Side-chain changes at the interface between a nanobody and a bacterial cytotoxin

The starting design is a 126-residue nanobody (VHH) that sits against its target, a bacterial cytotoxin, with its CDR3 loop laid along a target strand.

Target sequence: MHIPDNLTKKLKNKKKLSAPIKEKFLWCLDLLTKNPQHPSLRNKTIKGTMNTWEFSINKNYRCIYRKEKEEIYILAIVKHEDAF

Starting design: EVQLVESGGGVVQPGGSLRLSCAASGFTFSDYSMYWYRQAAGIERELIASIDDDGDIYYVDSVKGRFTISRDNSENTMYLQMNSLRAEDTGLYYCAREKDNVVALSPVLPRFLDYWGQGTLVTVSS

Co-folded model of the target and the binder:
């Protein structure tokens, strides 16, 4: 699985995310590399897209990524629009 | 209110240069990834370049080496320096901002961008 070399550095500088969310995201990403089918991830494809997937960080946040064969390219962390 | 206003478009000959500006207001500009898109007639908007809040830069292959994106957070302005312009560079150029609920780690699709400027027209013709 391919993870961007400077992901941790990029993530540290993102002011729109709290430290707990950053830590949970990294934990979920590690889990994705080891067991992508783990129920807590709710890992699934995004309808109407090619090779774009999401996994849950918690009830409020999701990670959007692209999967090409054995490679994973992290695109964004998004707040779930239905969360209040 | 969030506003993005592009300027600097015009008519140039092939091989010419233009510098576009995107003036931002109504939000903390330095916290957001910013994007340049262009739209030729009859075609959907296409990503040209992006610059994130860290200063990390992306270009599509067709503009690498010819276009330079930059930002000045003190003036709330993003720029696109376009050199060696070609006829296929003709189009409306838009700046856009990532949504509040999106933290981009790579350039994202238009659905994840919430505010767009009005566009500035670039015409490259002999």
């Amino acid at each position: 699985m391919h993870i961007p070399d400077n992901l941790t550095k990029k993530l540290k500088n993102k002011k729109k995310l709290s430290a707990p969310i950053k830590e949970k995201f990294l934990w979920c990403l590690d889990l994705l590399t080891k067991n992508p089918q783990h129920p807590s991830l709710r890992n699934k494809t995004i309808k109407g897209t090619m090779n774009t997937w999401e996994f849950s960080i918690n009830k409020n946040y999701r990670c959007i990524y692209r999967k090409e064969k054995e490679e994973i390219y992290i695109l964004a962390i998004v707040k779930h629009e239905d969360a209040f | 209110e969030v506003q993005l206003v592009e300027s600097g478009g015009g008519v140039v000959q092939p091989g010419g240069s233009l510098r576009l500006s995107c003036a931002a207001s109504g939000f903390t500009f330095s916290d957001y990834s910013m994007y340049w898109y262009r739209q030729a007639a009859g075609i959907e908007r296409e990503l040209i370049a992006s610059i994130d809040d860290d200063g990390d830069i992306y270009y599509v292959d067709s503009v690498k080496g010819r276009f330079t994106i930059s930002r000045d957070n003190s003036e709330n302005t993003m720029y696109l320096q376009m050199n060696s312009l070609r006829a296929e560079d003709t189009g409306l150029y838009y700046c856009a901002r990532e949504k509040d609920n999106v933290v981009a780690l790579s350039p994202v699709l238009p659905r994840f961008l919430d505010y767009w400027g009005q566009g500035t027209l670039v015409t490259v013709s002999s």

Numbering runs sequentially along each chain rather than by an antibody scheme, and residues belong to the binder unless assigned to the target. In CDR3, N101, V103, L105 and S106 pair backbone to backbone with target K79, I77 and L75. V103 rests against target K14, K16 and L17, and L105 against target K10, K14, I74 and I77. Acidic side chains meet nearby lysines: D31 pairs with target K15, D52 and D53 with target K14, D56 with target K10, and E98 with target K16.

All outcomes here come from computed assessments of predicted structures, not from measurements. Each round alters the template, the best design so far, which stays in place unless a variant improves on it.

1. D56Y/N101W is predicted to be severely damaging. In the template, D56 forms a salt bridge with target K10 and N101 lies against target K79. The variant cannot be placed reliably, so the lost charge and the bulky indole at the strand's end are both possible causes.

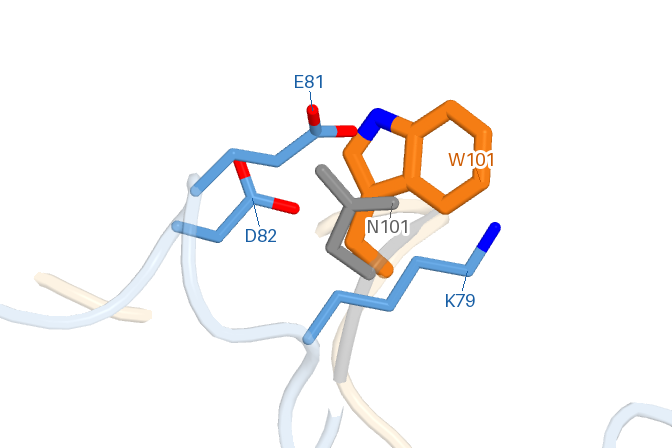
N101W beside target K79, E81 and D82, with the old side chain in gray, the new one in orange and target residues in blue. Each close-up shows one of several predicted models, with close polar atoms joined by dashes; only those that persist from model to model count as bonds in the text.

2. D31G/S33D/N101P is predicted to be highly damaging, leaving the binding mode uncertain. Glycine removes the CDR1 salt bridge to target K15, while S33 only grazed target K14. Proline has no amide hydrogen and may disturb backbone pairing with target K79, though its effect is not isolated.

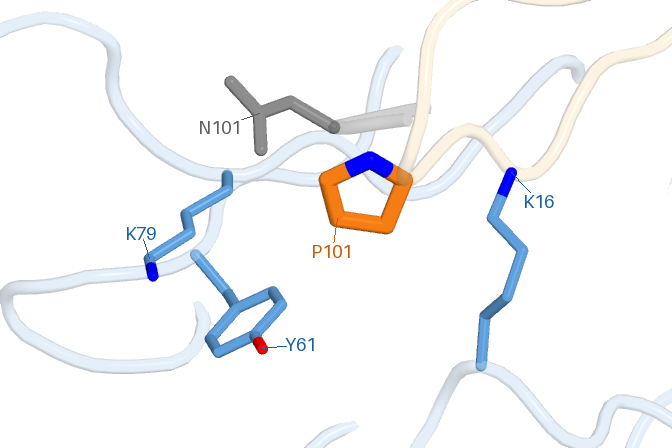
N101P, laid onto the earlier design's pose, near target K16, Y61 and K79.

3. For D52N/V103K, the predicted effect is strongly damaging. Asparagine removes a charge that paired with target K14, and lysine replaces a valine nestled among target K14, K16 and L17. No dependable complex emerges, but a positive charge between lysines is plausibly repelled.

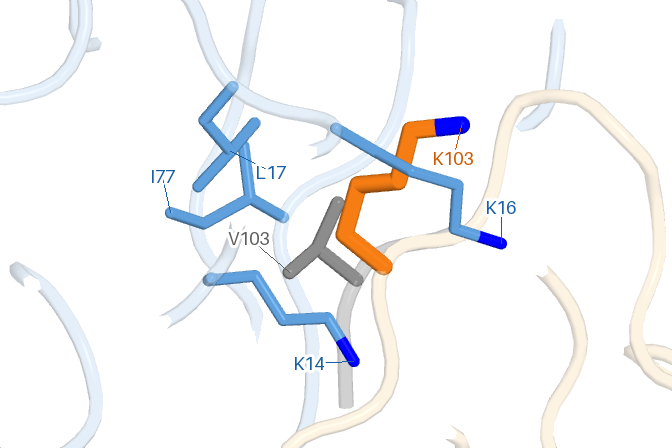
V103K among target K14, K16, L17 and I77.

4. D54Y/R111L is predicted to be tolerated, with no net gain. Position 54 in CDR2 trades contact with target N13 for target K9 and K10, whose long aliphatic stems can support a ring. Position 111 loses a faint contact with target I46, and S106 its hydrogen bond to the backbone of target I74. These shifts appear to balance.

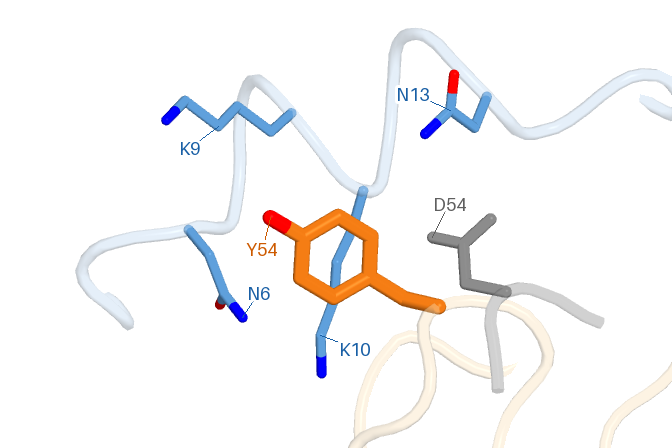
D54Y near target N6, K9, K10 and N13.

5. K99R/A104F is predicted to be very damaging. Both original residues make backbone hydrogen bonds, K99 to target K16 and A104 to target K14. Arginine conserves the charge, so crowding by phenylalanine within the paired segment seems likelier, but there is no trustworthy pose to confirm it.

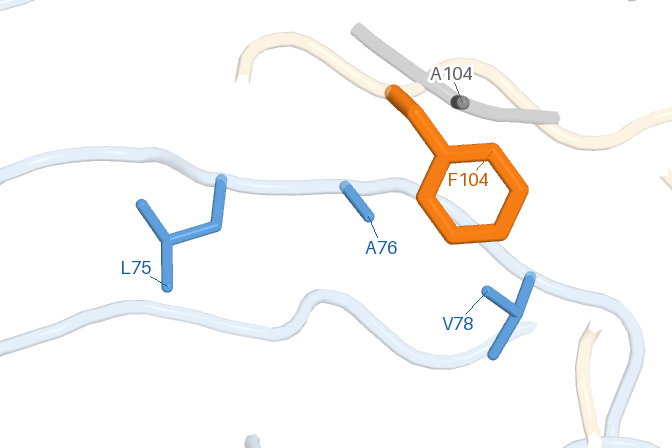
A104F beside target L75, A76 and V78.

6. The pair E98I/L105D is predicted to be severely damaging, and the nanobody finds no settled position. Isoleucine cannot keep the salt bridge to target K16. Aspartate brings a charge where leucine lay against target I74 and I77, which probably makes burial costly.

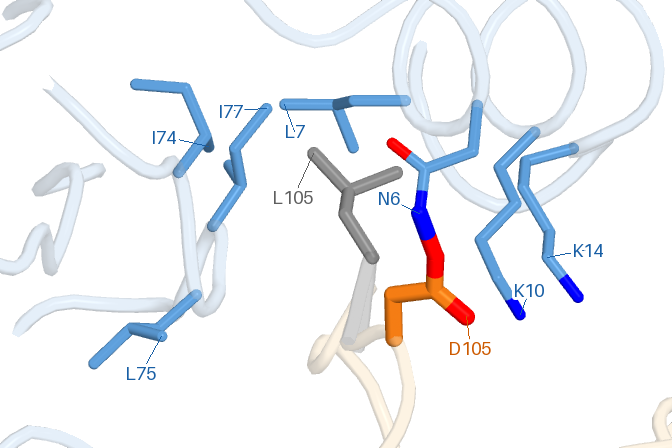
L105D with target L7, K10, K14, I74 and I77.

7. L105V/S106F/V108F is predicted to be heavily damaging. Valine shortens the side chain that reached target I74 and I77, while rings replace S106, which lay on target L75, and V108, which skimmed target L75 and A76. Without a credible pose, lost packing cannot be separated from added bulk.

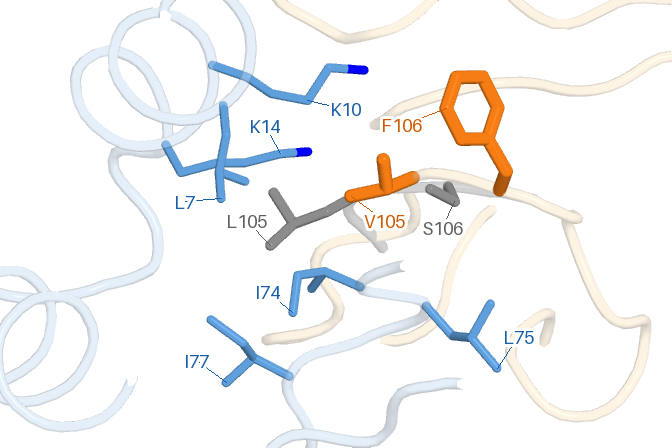
L105V and S106F near target K10, I74, L75 and I77.

8. V102L/S106Y is predicted to be tolerated, leaving the template in place. L102 extends its contact from target V78 to A76, and N101 now meets target D82. Y106 gives up serine's hydrogen bond to target I74 but keeps backbone pairing with target L75, suggesting that this position has room for a ring.

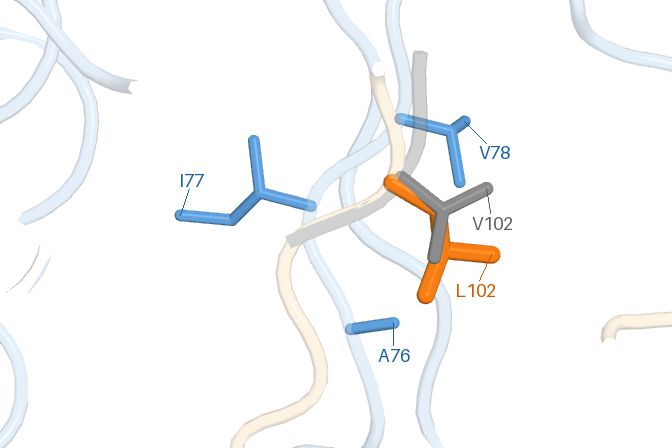
V102L beside target A76, I77 and V78.

9. The prediction for S33P/D52N is neutral: the changes are tolerated. P33 makes no lasting contact, and N52 only brushes target N13 and K14. The salt bridges from positions 52, 53 and 56 all disappear, while F112 gains contact with target A76. The CDR2 charge pairs thus seem at least partly dispensable.

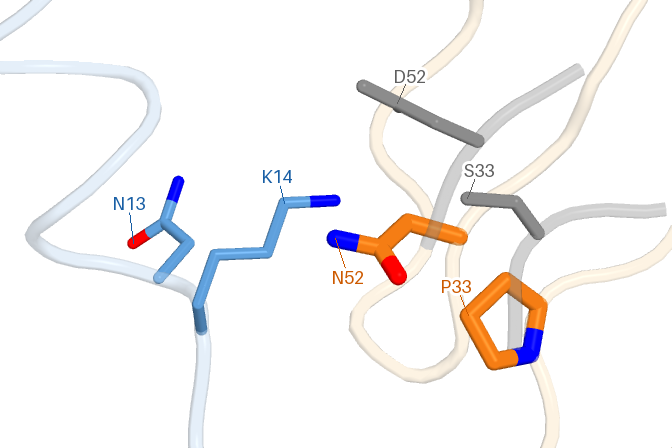
D52N and S33P with target N13 and K14.

10. L109I/R111F is predicted to be advantageous and becomes the template. Neither new side chain holds a steady contact, and R111 had only grazed target I46. N101 gains a further hydrogen bond to the backbone of target K79. An indirect effect on CDR3 shape is possible, but local contacts do not explain the gain.

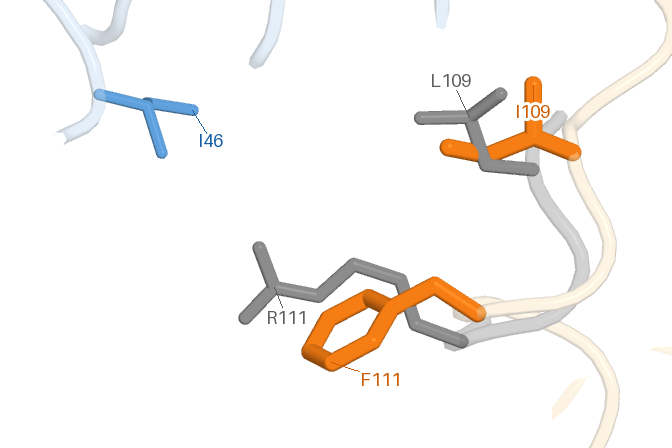
R111F and L109I with target I46.

11. A104I/F112Y is predicted to be damaging. I104 loses alanine's backbone hydrogen bond to target K14 and sits only loosely by target K14, L75 and A76. The ring at 112 moves from target I64 to V78, and N101 loses its added hydrogen bond. A branched residue at 104 may distort the paired segment, although either change could be responsible.

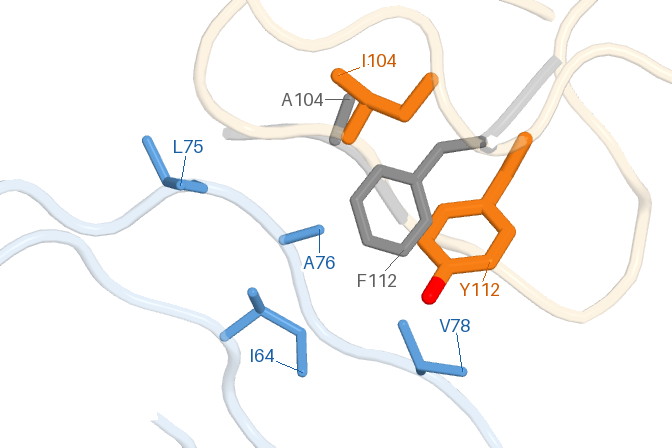
A104I and F112Y near target I64, L75, A76 and V78.

12. Together, F29I/V103I/F111L are predicted to be advantageous, and all are carried forward. I103 keeps valine's contacts with target K14, K16 and L17 while offering more nonpolar surface. I29 has no stable partner, and L111 skims target I46 and T49. Elsewhere, D54 pairs with target K14, V108 meets target L75 and I109 meets target T52, while E98, K99 and V102 lose their polar links to target K16. No single change can be credited.

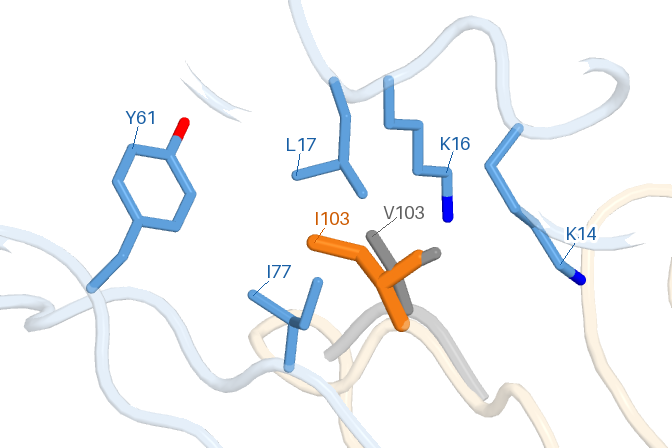
V103I among target K14, K16, L17, Y61 and I77.

13. V108H/D114L is predicted to be strongly advantageous, giving a new template. H108 only brushes target R66 and L75, where valine lay against the latter, and position 114 has no persistent contact before or after. L105 gains packing against target I74 and A76, and I109 moves from target T52 to L75, while the D54 salt bridge and the S106 hydrogen bond to target I74 are lost. Better seating of the loop may contribute, but the changed residues' own contacts do not explain the result.

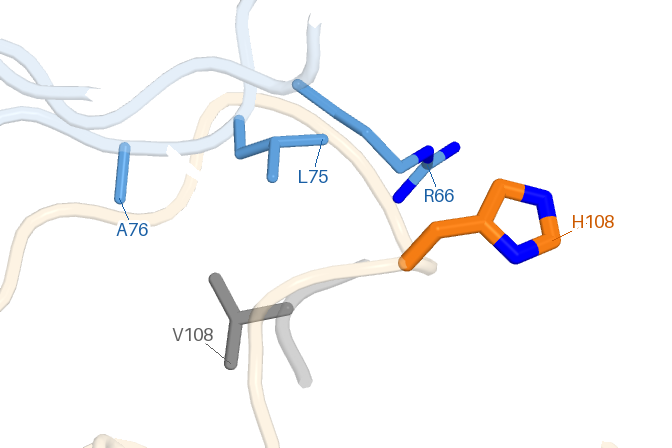
V108H beside target R66, L75 and A76.

14. L105Y/I109L is predicted to be severely damaging. Y105 leaves the pocket lined by target L7, I74, A76 and I77, exchanging backbone pairing with target L75 for target K12. The pose shifts: L109 hardly reaches target L75, I103 meets target Y61, V78 and K79, and CDR2 contacts with target K10 and N13 are lost. Tyrosine probably fits the leucine pocket poorly.

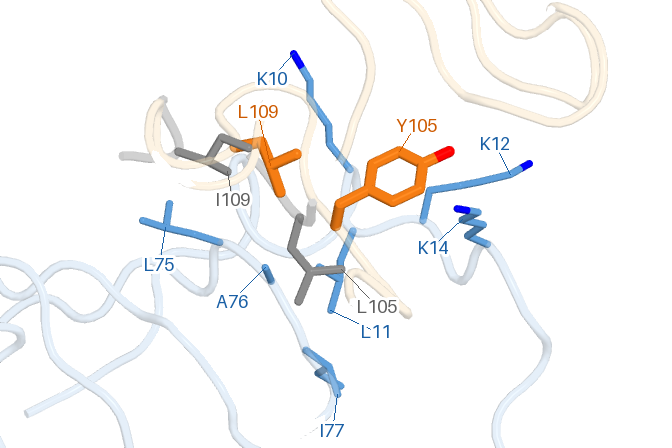
L105Y and I109L with target K10, K12, K14, L75 and I77.

15. For N101L/A104W/L105Q, the prediction is highly damaging, with no reliable placement. Leucine lacks the amide that bonded to the backbone of target K79, tryptophan adds bulk where alanine bonded to target K14, and glutamine brings polarity to the pocket at target I74 and I77. Any of these could contribute.

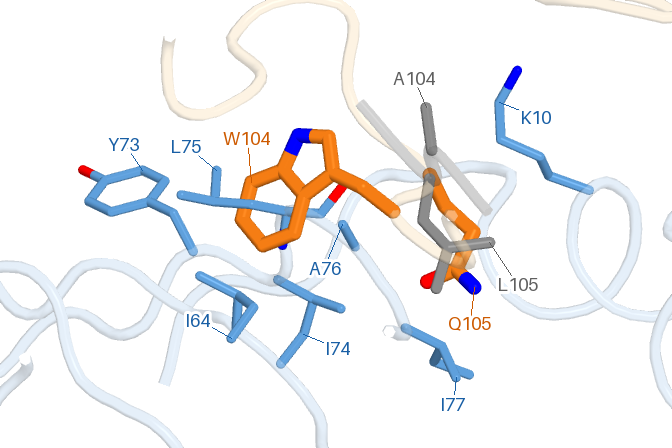
L105Q and A104W, laid onto the earlier design's pose, near target K10, I74, L75, A76 and I77.

16. L105H/S106L is predicted to be very damaging. H105 retains only target A76 among leucine's partners and loses its backbone pairing. L106 stays paired with target L75 and reaches target P4 and L7. I103 slides from target K14 toward Y61, V78 and K79, and D54 and D56 lose their contacts. The resemblance to round 14 points to the loss of L105.

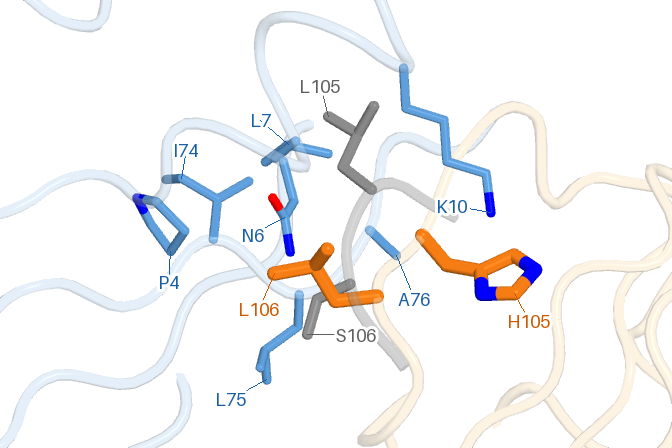
L105H and S106L near target P4, L7, I74, L75 and A76.

17. I103F/L113N is predicted to be tolerated, without benefit. F103 keeps target K16, L17 and I77 but lets go of target K14, so this site apparently accepts a larger nonpolar group. N113 only grazes target I64 and V78, where leucine rested on the latter, and I109 loses target L75.

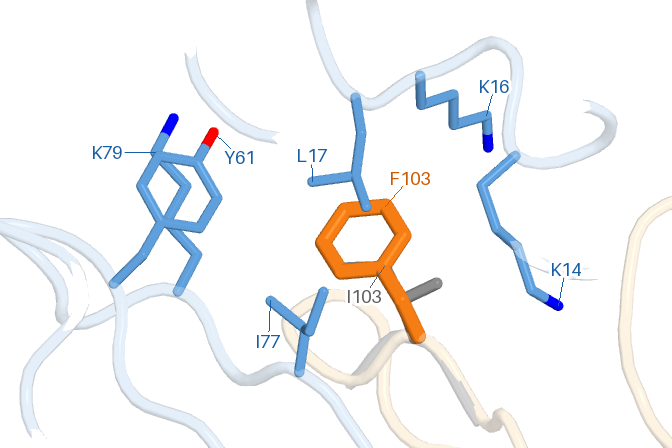
I103F among target K14, K16, L17, Y61 and I77.

18. Restoring the starting residues with I103V/I109L is predicted to be tolerated, and the template stands. V103 loses packing against target I77 but preserves the backbone pairing, and L109 still lies on target L75. E98 regains its salt bridge to target K16 as P110 leaves target I64. These aliphatic residues look largely interchangeable here.

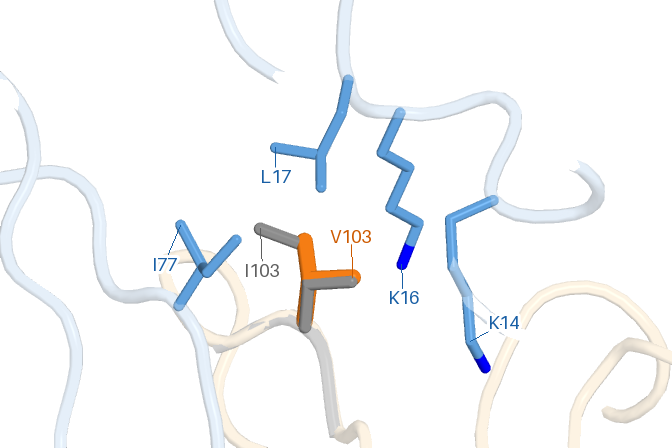
I103V among target K14, K16, L17 and I77.

19. D53Y/L113D is predicted to be damaging. Y53 replaces the salt bridge to target K14 with packing there and hydrogen bonds to the backbone of target N13 and K15. D113 barely reaches target V78, on which leucine rested, and I109 loses target L75. Since asparagine at 113 was tolerated with similar losses, the cost may come from placing a charge beside nonpolar surface, or from Y53.

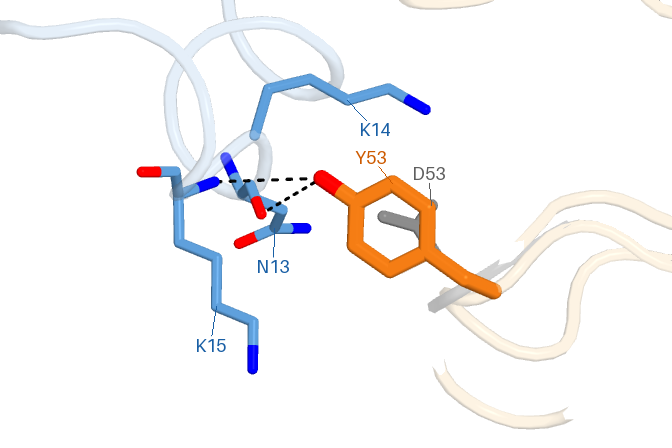
D53Y beside target N13, K14 and K15.

The best design overall is the template from round 13, which carries F29I/V103I/V108H/L109I/R111L/D114L relative to the start. It is predicted to be far better than the starting design, and its interface is modelled with confidence.

Final design: EVQLVESGGGVVQPGGSLRLSCAASGFTISDYSMYWYRQAAGIERELIASIDDDGDIYYVDSVKGRFTISRDNSENTMYLQMNSLRAEDTGLYYCAREKDNVIALSPHIPLFLLYWGQGTLVTVSS

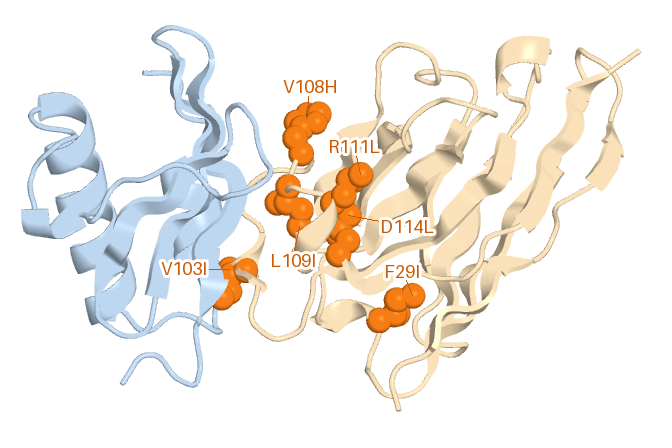
The whole final complex, with the target in pale blue, the binder in pale orange and side chains that differ from the start as orange spheres.

Against this target, the predictions favor a CDR3 whose backbone, at positions 101, 103, 105 and 106, pairs with the target strand from L75 to K79. They favor leucine at 105, in the pocket around target L7, I74, A76 and I77, and a nonpolar residue at 103, where valine, isoleucine and phenylalanine all serve. Alanine at 104 and asparagine at 101 appear worth keeping, whereas 102 accepts leucine and 106 tyrosine. Nonpolar residues at 109, 110, 112 and 113 cover target I46, I64, L75 and V78, and the largest predicted gain comes with H108 and L114 together, for unclear reasons. Acidic CDR2 residues complement target K10 and K14, though their salt bridges seem less essential. The predictions disfavor replacing L105 or N101, enlarging A104, and placing lysine at 103 or, less certainly, aspartate at 113, with the caution that each was tried only alongside other changes.